A leucine on one of the helices of the bacterial large ribosomal subunit protein uL22 gives this binding site its character. It belongs to a hydrophobic patch bordered by charged side chains and a short loop, and the binder set against it is a 112-residue nanobody.

Target sequence: MEAKAKFTYIRQSPRKLRLVVDLVRGKGVQEALDCLKFQRKVGAVDVSKLIRSAVANALQKGGARADRLFVKTIMVDQAAIMKRFMPRAKGSASSIQKKLSHMTVVLDERI

Starting nanobody: EVQLVESGGGLVQAGGSLRLSCVASGITSSLKYMAWYRQPPGNERDWVATILNEYLYYADSVKGRFTVSRDNAKNTLYLQMNSLEPEDTATYYCWDHRSRIWGQGTLVTVSS

This is the structural model for those sequences.
């Protein structure tokens, strides 16, 4: 039984989020959440919320053994780039780009 | 052997409150991985709420109205049900994920 969750347009760069998701890929859900609880990285909260959302989805389907759920797949994709402009002298402006992210998690049940 | 015994069910008017208890014996966990399910008359068993260690999860239909708690000293899991509606009428079951044991259930009837 698989359960999914996706968060879009997260205001963290894909590179920073990938460092966090690599820590939890393949782990049991409880182990992953415990690991994330003690992480100081900014994206740890987002990843924790994503995993908990997927757990709730698995529980809604019924019959899931929550203690046997694990992070089967977790991915970070680049979303749209957030563009910002800073005024400069003589009426010119420059563009500042900040990457946004999409995260997808798939949980499954170990046999 | 693990046994789960639910209690606290009964007849209550819509808008009322009840607190269900699930007493565990034959300890297999410190009530770390427990859940509440319910079976409405003539329907399949539905998930209500789950506690996984420190994390609480609720079905959308009961969020904000139901609260799960536990008292490890009494080996008891609780379900506080507020703002009850007729659709909450069901037999409520306690479930232990690790031992895979169901309780025998307690009937809750909510009248309009």
């Amino acid at each position: 039984m698989e359960a999914k969750a996706k968060f879009t347009y997260i205001r963290q760069s894909p590179r920073k989020l990938r460092l966090v998701v690599d820590l939890v890929r393949g782990k049991g859900v409880q182990e992953a959440l415990d690991c994330l609880k003690f992480q100081r990285k900014v994206g740890a909260v987002d990843v924790s919320k994503l995993i908990r959302s997927a757990v709730a989805n698995a529980l809604q389907k019924g019959g899931a053994r929550a203690d046997r759920l694990f992070v089967k797949t977790i991915m970070v994709d680049q979303a749209a780039i957030m563009k910002r402009f800073m005024p400069r002298a003589k009426g010119s402006a420059s563009s500042i780009q900040k990457k946004l992210s999409h995260m997808t998690v798939v949980l499954d049940e170990r046999i | 052997e693990v046994q789960l015994v639910e209690s606290g069910g009964g007849l209550v008017q819509a808008g009322g409150s009840l607190r269900l208890s699930c007493v565990a014996s034959g300890i297999t966990s410190s009530l770390k991985y427990m859940a509440w399910y319910r079976q409405p008359p003539g329907n399949e068993r539905d998930w209500v709420a789950t506690i996984l260690n420190e994390y609480l999860y609720y079905a959308d239909s009961v969020k904000g109205r139901f609260t799960v708690s536990r008292d490890n000293a009494k080996n008891t899991l609780y379900l506080q049900m507020n703002s009850l509606e007729p659709e909450d009428t069901a037999t409520y079951y306690c479930w232990d994920h690790r031992s895979r044991i169901w309780g025998q259930g307690t009937l809750v009837t909510v009248s309009s």

All structures and binding effects described here come from computation, not measurement. Residues are numbered sequentially along each chain, not by an antibody scheme.

At the outset, the binder's W47, T50 and Y57 gather around that leucine, target L59. CDR2 lies across the helices, while CDR3 meets target R65 and A66 at the end of the loop. Each round edits the working design, the best one so far, and is judged against it.

The first round makes H97N+R100Y in CDR3, and modeling suggests that the binder loses affinity. Beforehand, H97 hydrogen-bonds to target R65 and the backbone of A66, while R100 lies against R65 despite their shared positive charge. The variant cannot be placed reliably, so its contacts are unknown and neither edit can be blamed alone.

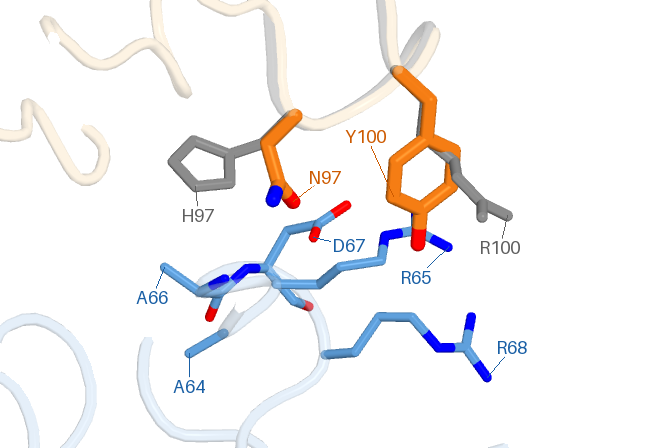
H97N+R100Y laid onto the earlier pose near target R65, A66 and D67, with old side chains gray, new ones orange and target residues blue. In every panel, a dashed line is a polar contact in that particular model; some don't hold up in repeat predictions, and the text doesn't count them.

With Y57W in CDR2, the complex is likely much tighter. The tyrosine rests on target R52, V55, A56 and L59. Tryptophan keeps the last three, reaches target L33 and hydrogen-bonds to the backbone of R52. Its larger ring probably covers the hydrophobic patch more fully while supplying a well-placed NH donor. Elsewhere, binder Y33 gains a hydrogen bond to the target's A66 backbone, and binder N53 one to Q30. Y57W enters the working design.

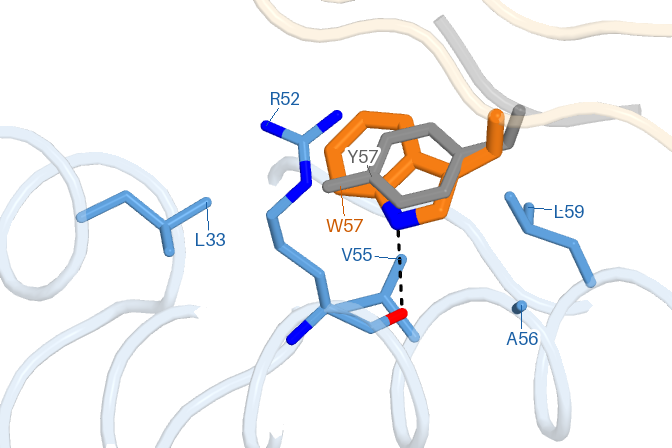
Y57W among target L33, R52, V55, A56 and L59.

For Y55F, also in CDR2, the predicted outcome is a loss. Y55 touches target L33, D34 and R52, and hydrogen-bonds to both the side chain and backbone of D34. Phenylalanine stays against L33 and D34 but loses those bonds and the R52 contact, which may leave a nonpolar ring beside a carboxylate with nothing in compensation.

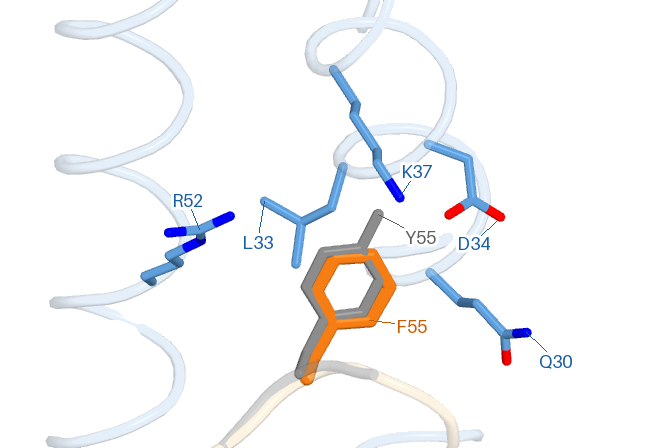
Y55F beside target L33, D34 and R52.

What Y33W in CDR1 produces in the model is much weaker binding. Tryptophan still touches target A66 and D67 and adds Q30, but lacks the tyrosine's bond to the A66 backbone. The binder shifts, parting its T50 from target L59 and its L52 from A66, and breaking the bond from N53 to target Q30. The larger ring seems to fit only by displacing its neighbours.

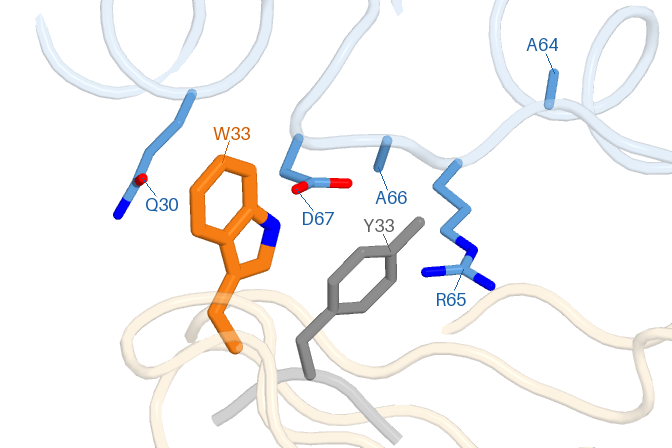
Y33W near target Q30, A66 and D67.

Binding with L52N is predicted to worsen sharply. This CDR2 leucine sits against target A66, whereas the asparagine variant has no dependable placement. A polar amide is plausibly a poor substitute in a nonpolar contact, though there are no new contacts to confirm it.

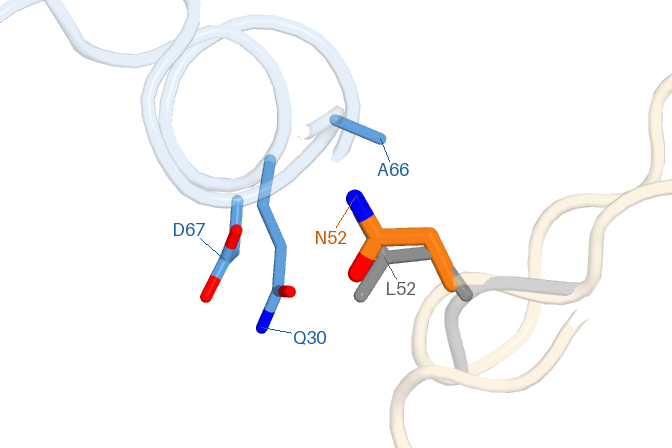
L52N with target Q30, A66 and D67.

The computed outcome for Y55E, relative to the working design, is a large loss. Glutamate forms a salt bridge with target R52, but gives up the packing on L33 and the bonds to D34, placing its own negative charge near that aspartate. The binder moves, and its Y33 and N53 lose their hydrogen bonds to the target. One new ion pair apparently cannot repay all this.

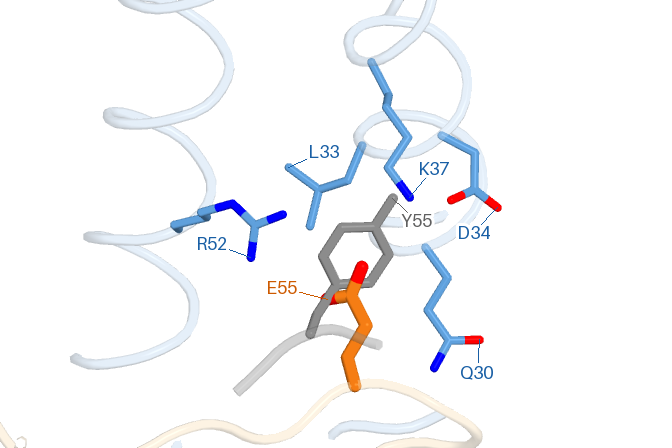
Y55E near target L33, D34, K37 and R52.

Upon A59P+R100E, modeling suggests that the binder gains affinity. Binder position 59, in CDR2, only grazes target Q60 as either alanine or proline. At position 100, a positive charge close to target R65 becomes a negative one that forms a salt bridge with it. Turning repulsion into attraction is a plausible explanation, but neither edit is tested alone. Both are carried forward.

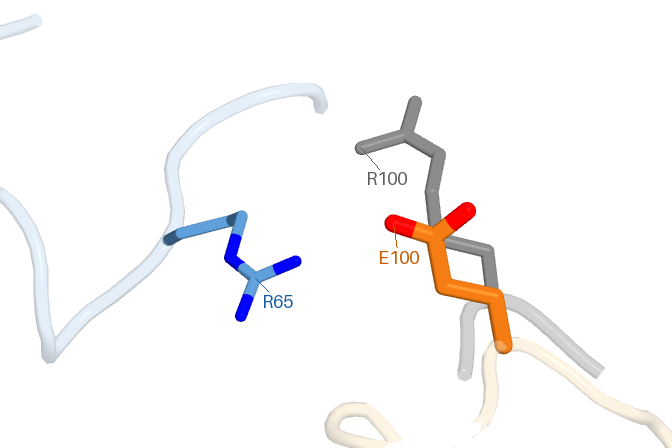
R100E beside target R65.

The complex bearing Y55E+E100T is likely far looser. E55 again trades the tyrosine's contacts with target L33 and D34 for a salt bridge to R52, and the binder shifts much as before. T100 touches target R65 but has no charge to pair with it. Since Y55E is already costly alone, the share due to E100T is unclear.

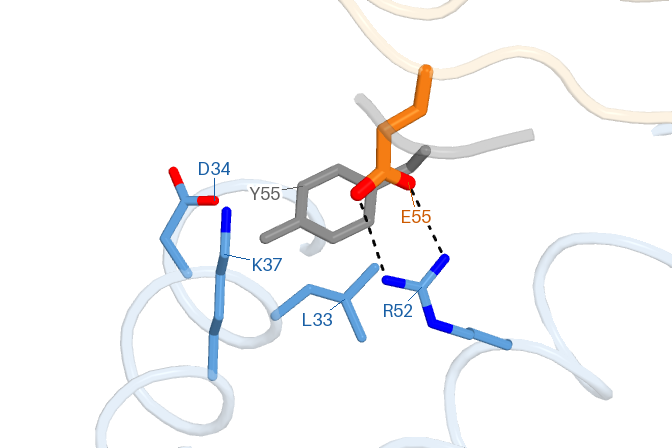
Y55E with target L33, D34, K37 and R52.

For Y33R+L56I, the expected outcome is essentially no change. Arginine gives up the bond to the target's A66 backbone and forms a salt bridge with D67, while binder H97 gains a backbone hydrogen bond to target R65. In CDR2, L56 only brushes target R52, and isoleucine makes no lasting contact. The exchanges may roughly cancel, and neither edit is kept.

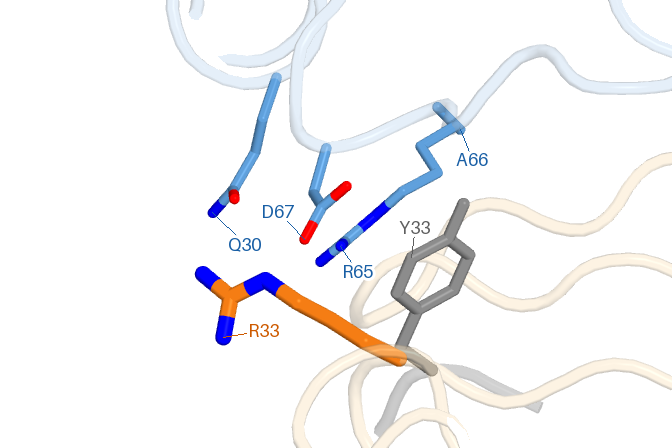
Y33R near target Q30, R65, A66 and D67.

What Y55F+E100Y produces is much weaker predicted binding. F55 lies against target L33 and R52 without bonding to D34. Y100 packs against target R65 and hydrogen-bonds to it, but the salt bridge is gone. The loss is larger than for Y55F alone in the earlier design, suggesting that a neutral partner serves R65 less well than an acidic one.

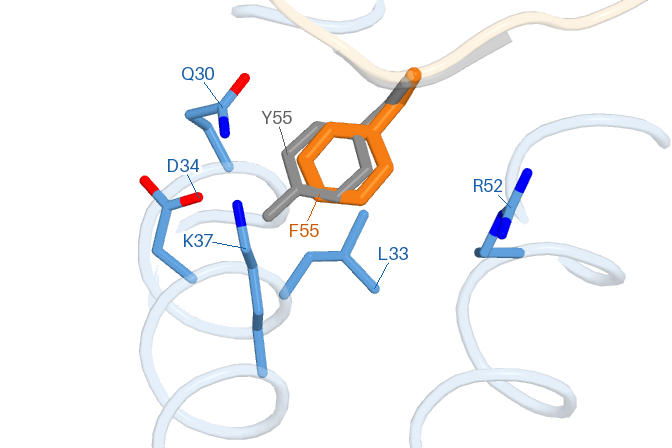
Y55F among target Q30, L33, D34, K37 and R52.

With Y33H, modeled binding worsens. Histidine stays against target D67 and hydrogen-bonds to it, but loses both the packing and the backbone bond at A66. The shorter side chain may span this gap less well, and its hydrogen bond may compensate less than arginine's salt bridge does.

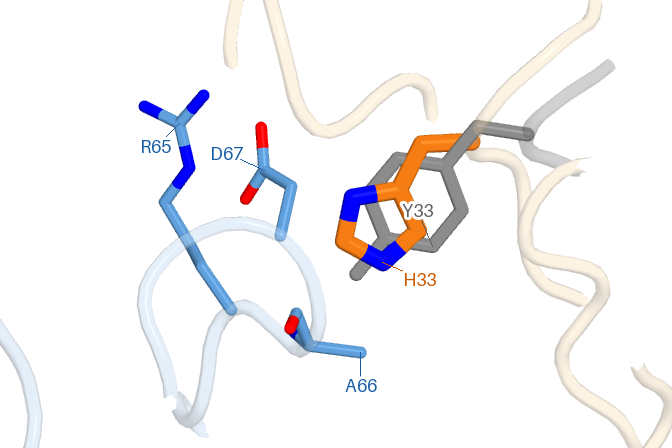
Y33H beside target R65, A66 and D67.

Against the working design, Y33F+T50L is a large predicted loss. The edits remove the hydroxyl from Y33, which bonds to the target's A66 backbone, and enlarge the small CDR2 residue that touches target L59. No trustworthy arrangement of the complex emerges, so lost bonding and crowding are only possible causes.

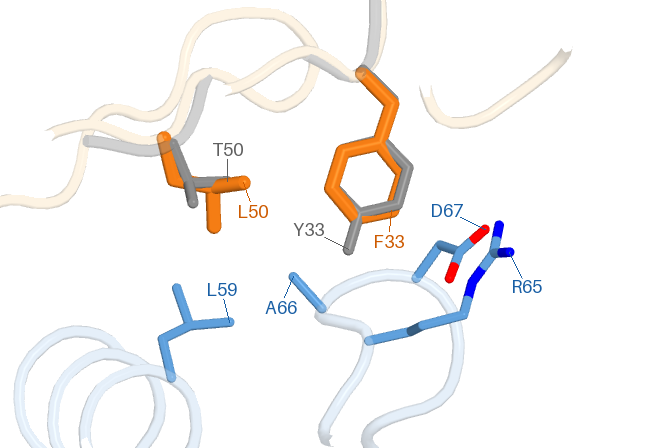
Y33F+T50L laid onto the earlier pose, with target L59, R65, A66 and D67.

Modeling suggests that Y33E+W57M costs the binder much of its affinity. Here too the variant's position is uncertain. Glutamate would bring a negative charge to where Y33 touches target D67, and methionine lacks the broad ring and NH with which W57 covers the hydrophobic patch and bonds to the target's R52 backbone. Either could contribute.

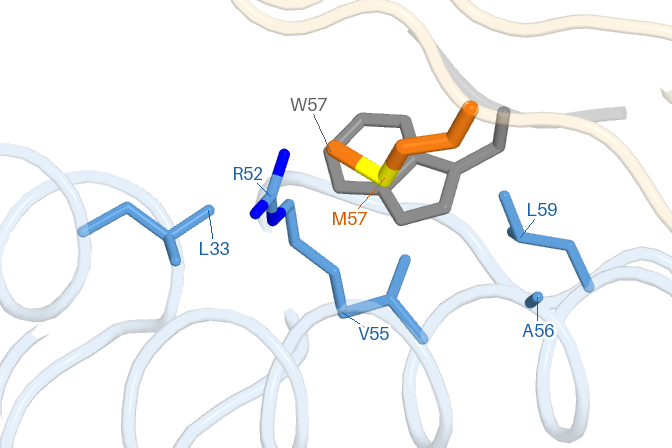
W57M among target L33, R52, V55, A56 and L59.

With Y33R+T50H, the complex is likely much looser. This time R33 hydrogen-bonds to target Q30, with neither the tyrosine's A66 contacts nor a salt bridge to D67. H50 touches target L59, as threonine does. Because Y33R is tolerated alongside L56I, suspicion falls on the bulkier histidine or on the combination.

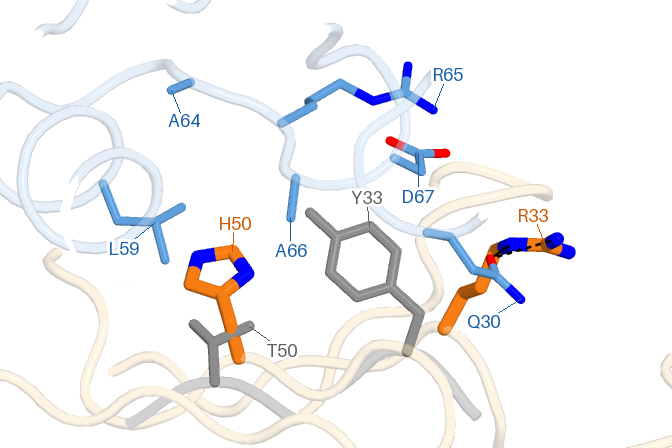
Y33R+T50H near target Q30, L59, A66 and D67.

The predicted outcome of T50V is a large loss. Valine has nearly the shape of threonine, with a methyl in place of the hydroxyl, and still contacts target L59. Nearby, binder Y33 leaves target A66 for Q30, and binder W47 exchanges its Q60 contact for a bond to the L59 backbone. The hydroxyl may help organize these neighbours, but the contacts do not explain so large an effect.

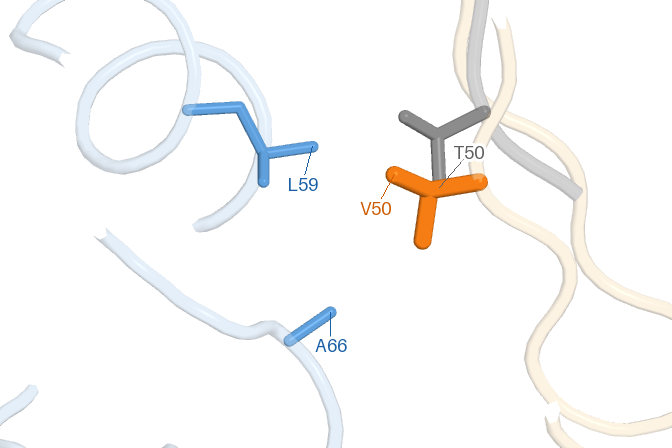
T50V with target L59 and A66.

What Y55L produces in the model is about the same binding. Leucine loses the bonds to target D34 and packs against Q30 and L33. Binder E54 loses both its salt bridge to target K37 and its unfavorable closeness to D34, while binder W57 reaches target A66. The D34 bonds thus seem dispensable when other contacts adjust. The working design keeps Y55.

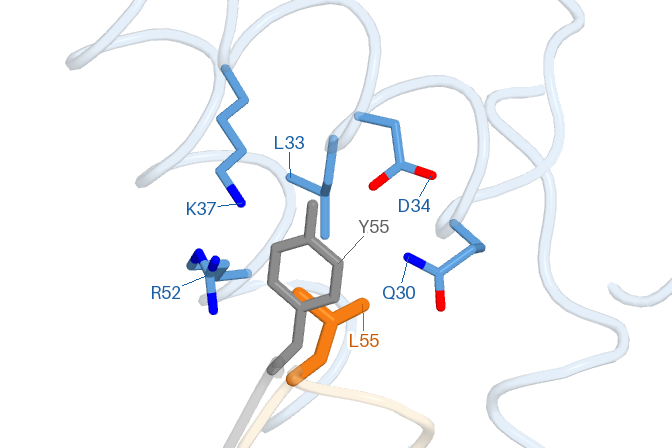
Y55L near target Q30, L33, D34 and K37.

Binding with H97Q is predicted to improve. By this stage the histidine makes only glancing contact with target R65, whereas glutamine forms a backbone hydrogen bond with R65 and bonds to the backbone of A66. Its flexible amide probably suits this exposed main chain. Binder Y33 switches its hydrogen bond from target A66 to Q30, where N53 now only packs, and binder L52 reaches target V29. H97Q is carried forward.

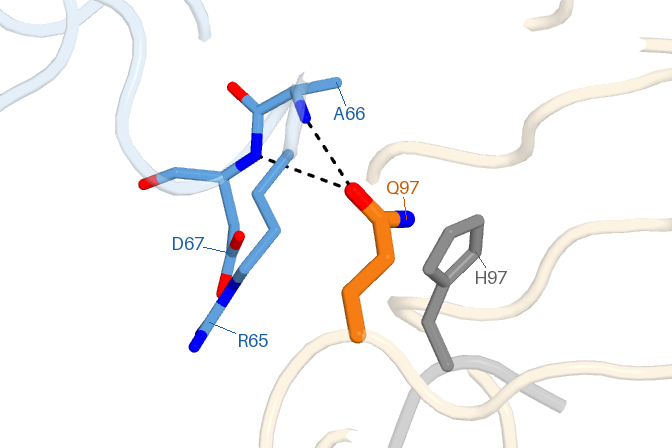
H97Q beside target R65, A66 and D67.

The computed outcome for L52I+R98S, compared with that design, is a large loss. L52 touches target V29, Q30, A66 and D67, while isoleucine, branched nearer the backbone, keeps only Q30 and A66. In CDR3, R98 forms a salt bridge with target D67 despite lying near R65, and serine scarcely reaches either. Lost packing and lost charge pairing cannot be separated here.

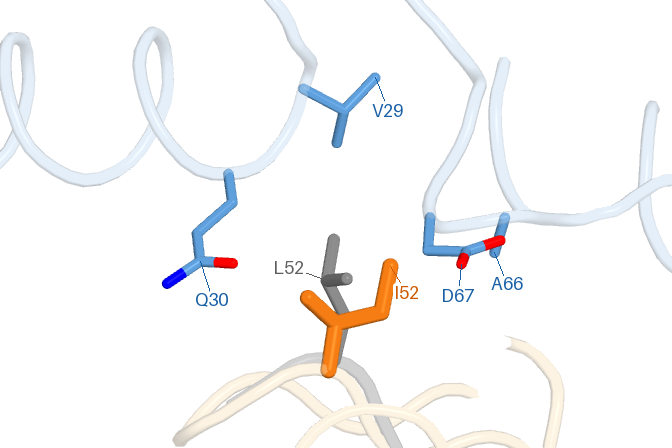
L52I among target V29, Q30, A66 and D67.

The best design overall carries Y57W+A59P+H97Q+R100E. It is predicted to bind far better than the starting nanobody, and its interface is modeled with confidence.

Final nanobody: EVQLVESGGGLVQAGGSLRLSCVASGITSSLKYMAWYRQPPGNERDWVATILNEYLWYPDSVKGRFTVSRDNAKNTLYLQMNSLEPEDTATYYCWDQRSEIWGQGTLVTVSS

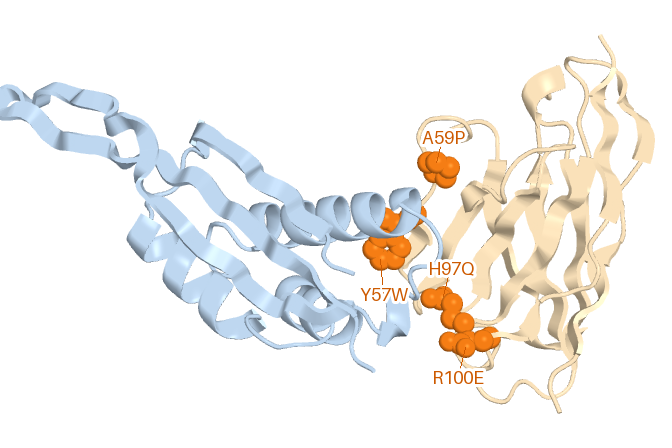
The whole final complex, with the target pale blue, the binder pale orange and the side chains changed by Y57W+A59P+H97Q+R100E as orange spheres.

On this target, the predictions favor a large aromatic side chain over the helical patch of L33, V55, A56 and L59. Tryptophan at binder position 57 supplies it, along with a bond to the target's R52 backbone. It is supported by binder W47, a small hydroxyl-bearing threonine at 50 and a leucine at 52. Position 55 does best with tyrosine, which bonds to target D34, or with leucine, which relies on packing.

Around the target's R65 to R68, the predictions favor polar partners: glutamine at binder position 97 for the backbone, and glutamate at 100, introduced together with P59, which ends up paired with both target arginines. Binder R98 pairs with target D67, though its separate worth is untested. Tyrosine remains the preferred residue at binder position 33, with arginine tolerated in one setting. The predictions disfavor tryptophan or histidine at 33, valine at 50, asparagine at 52, and phenylalanine or glutamate at 55, and they caution against gaining one salt bridge at the expense of the surrounding fit.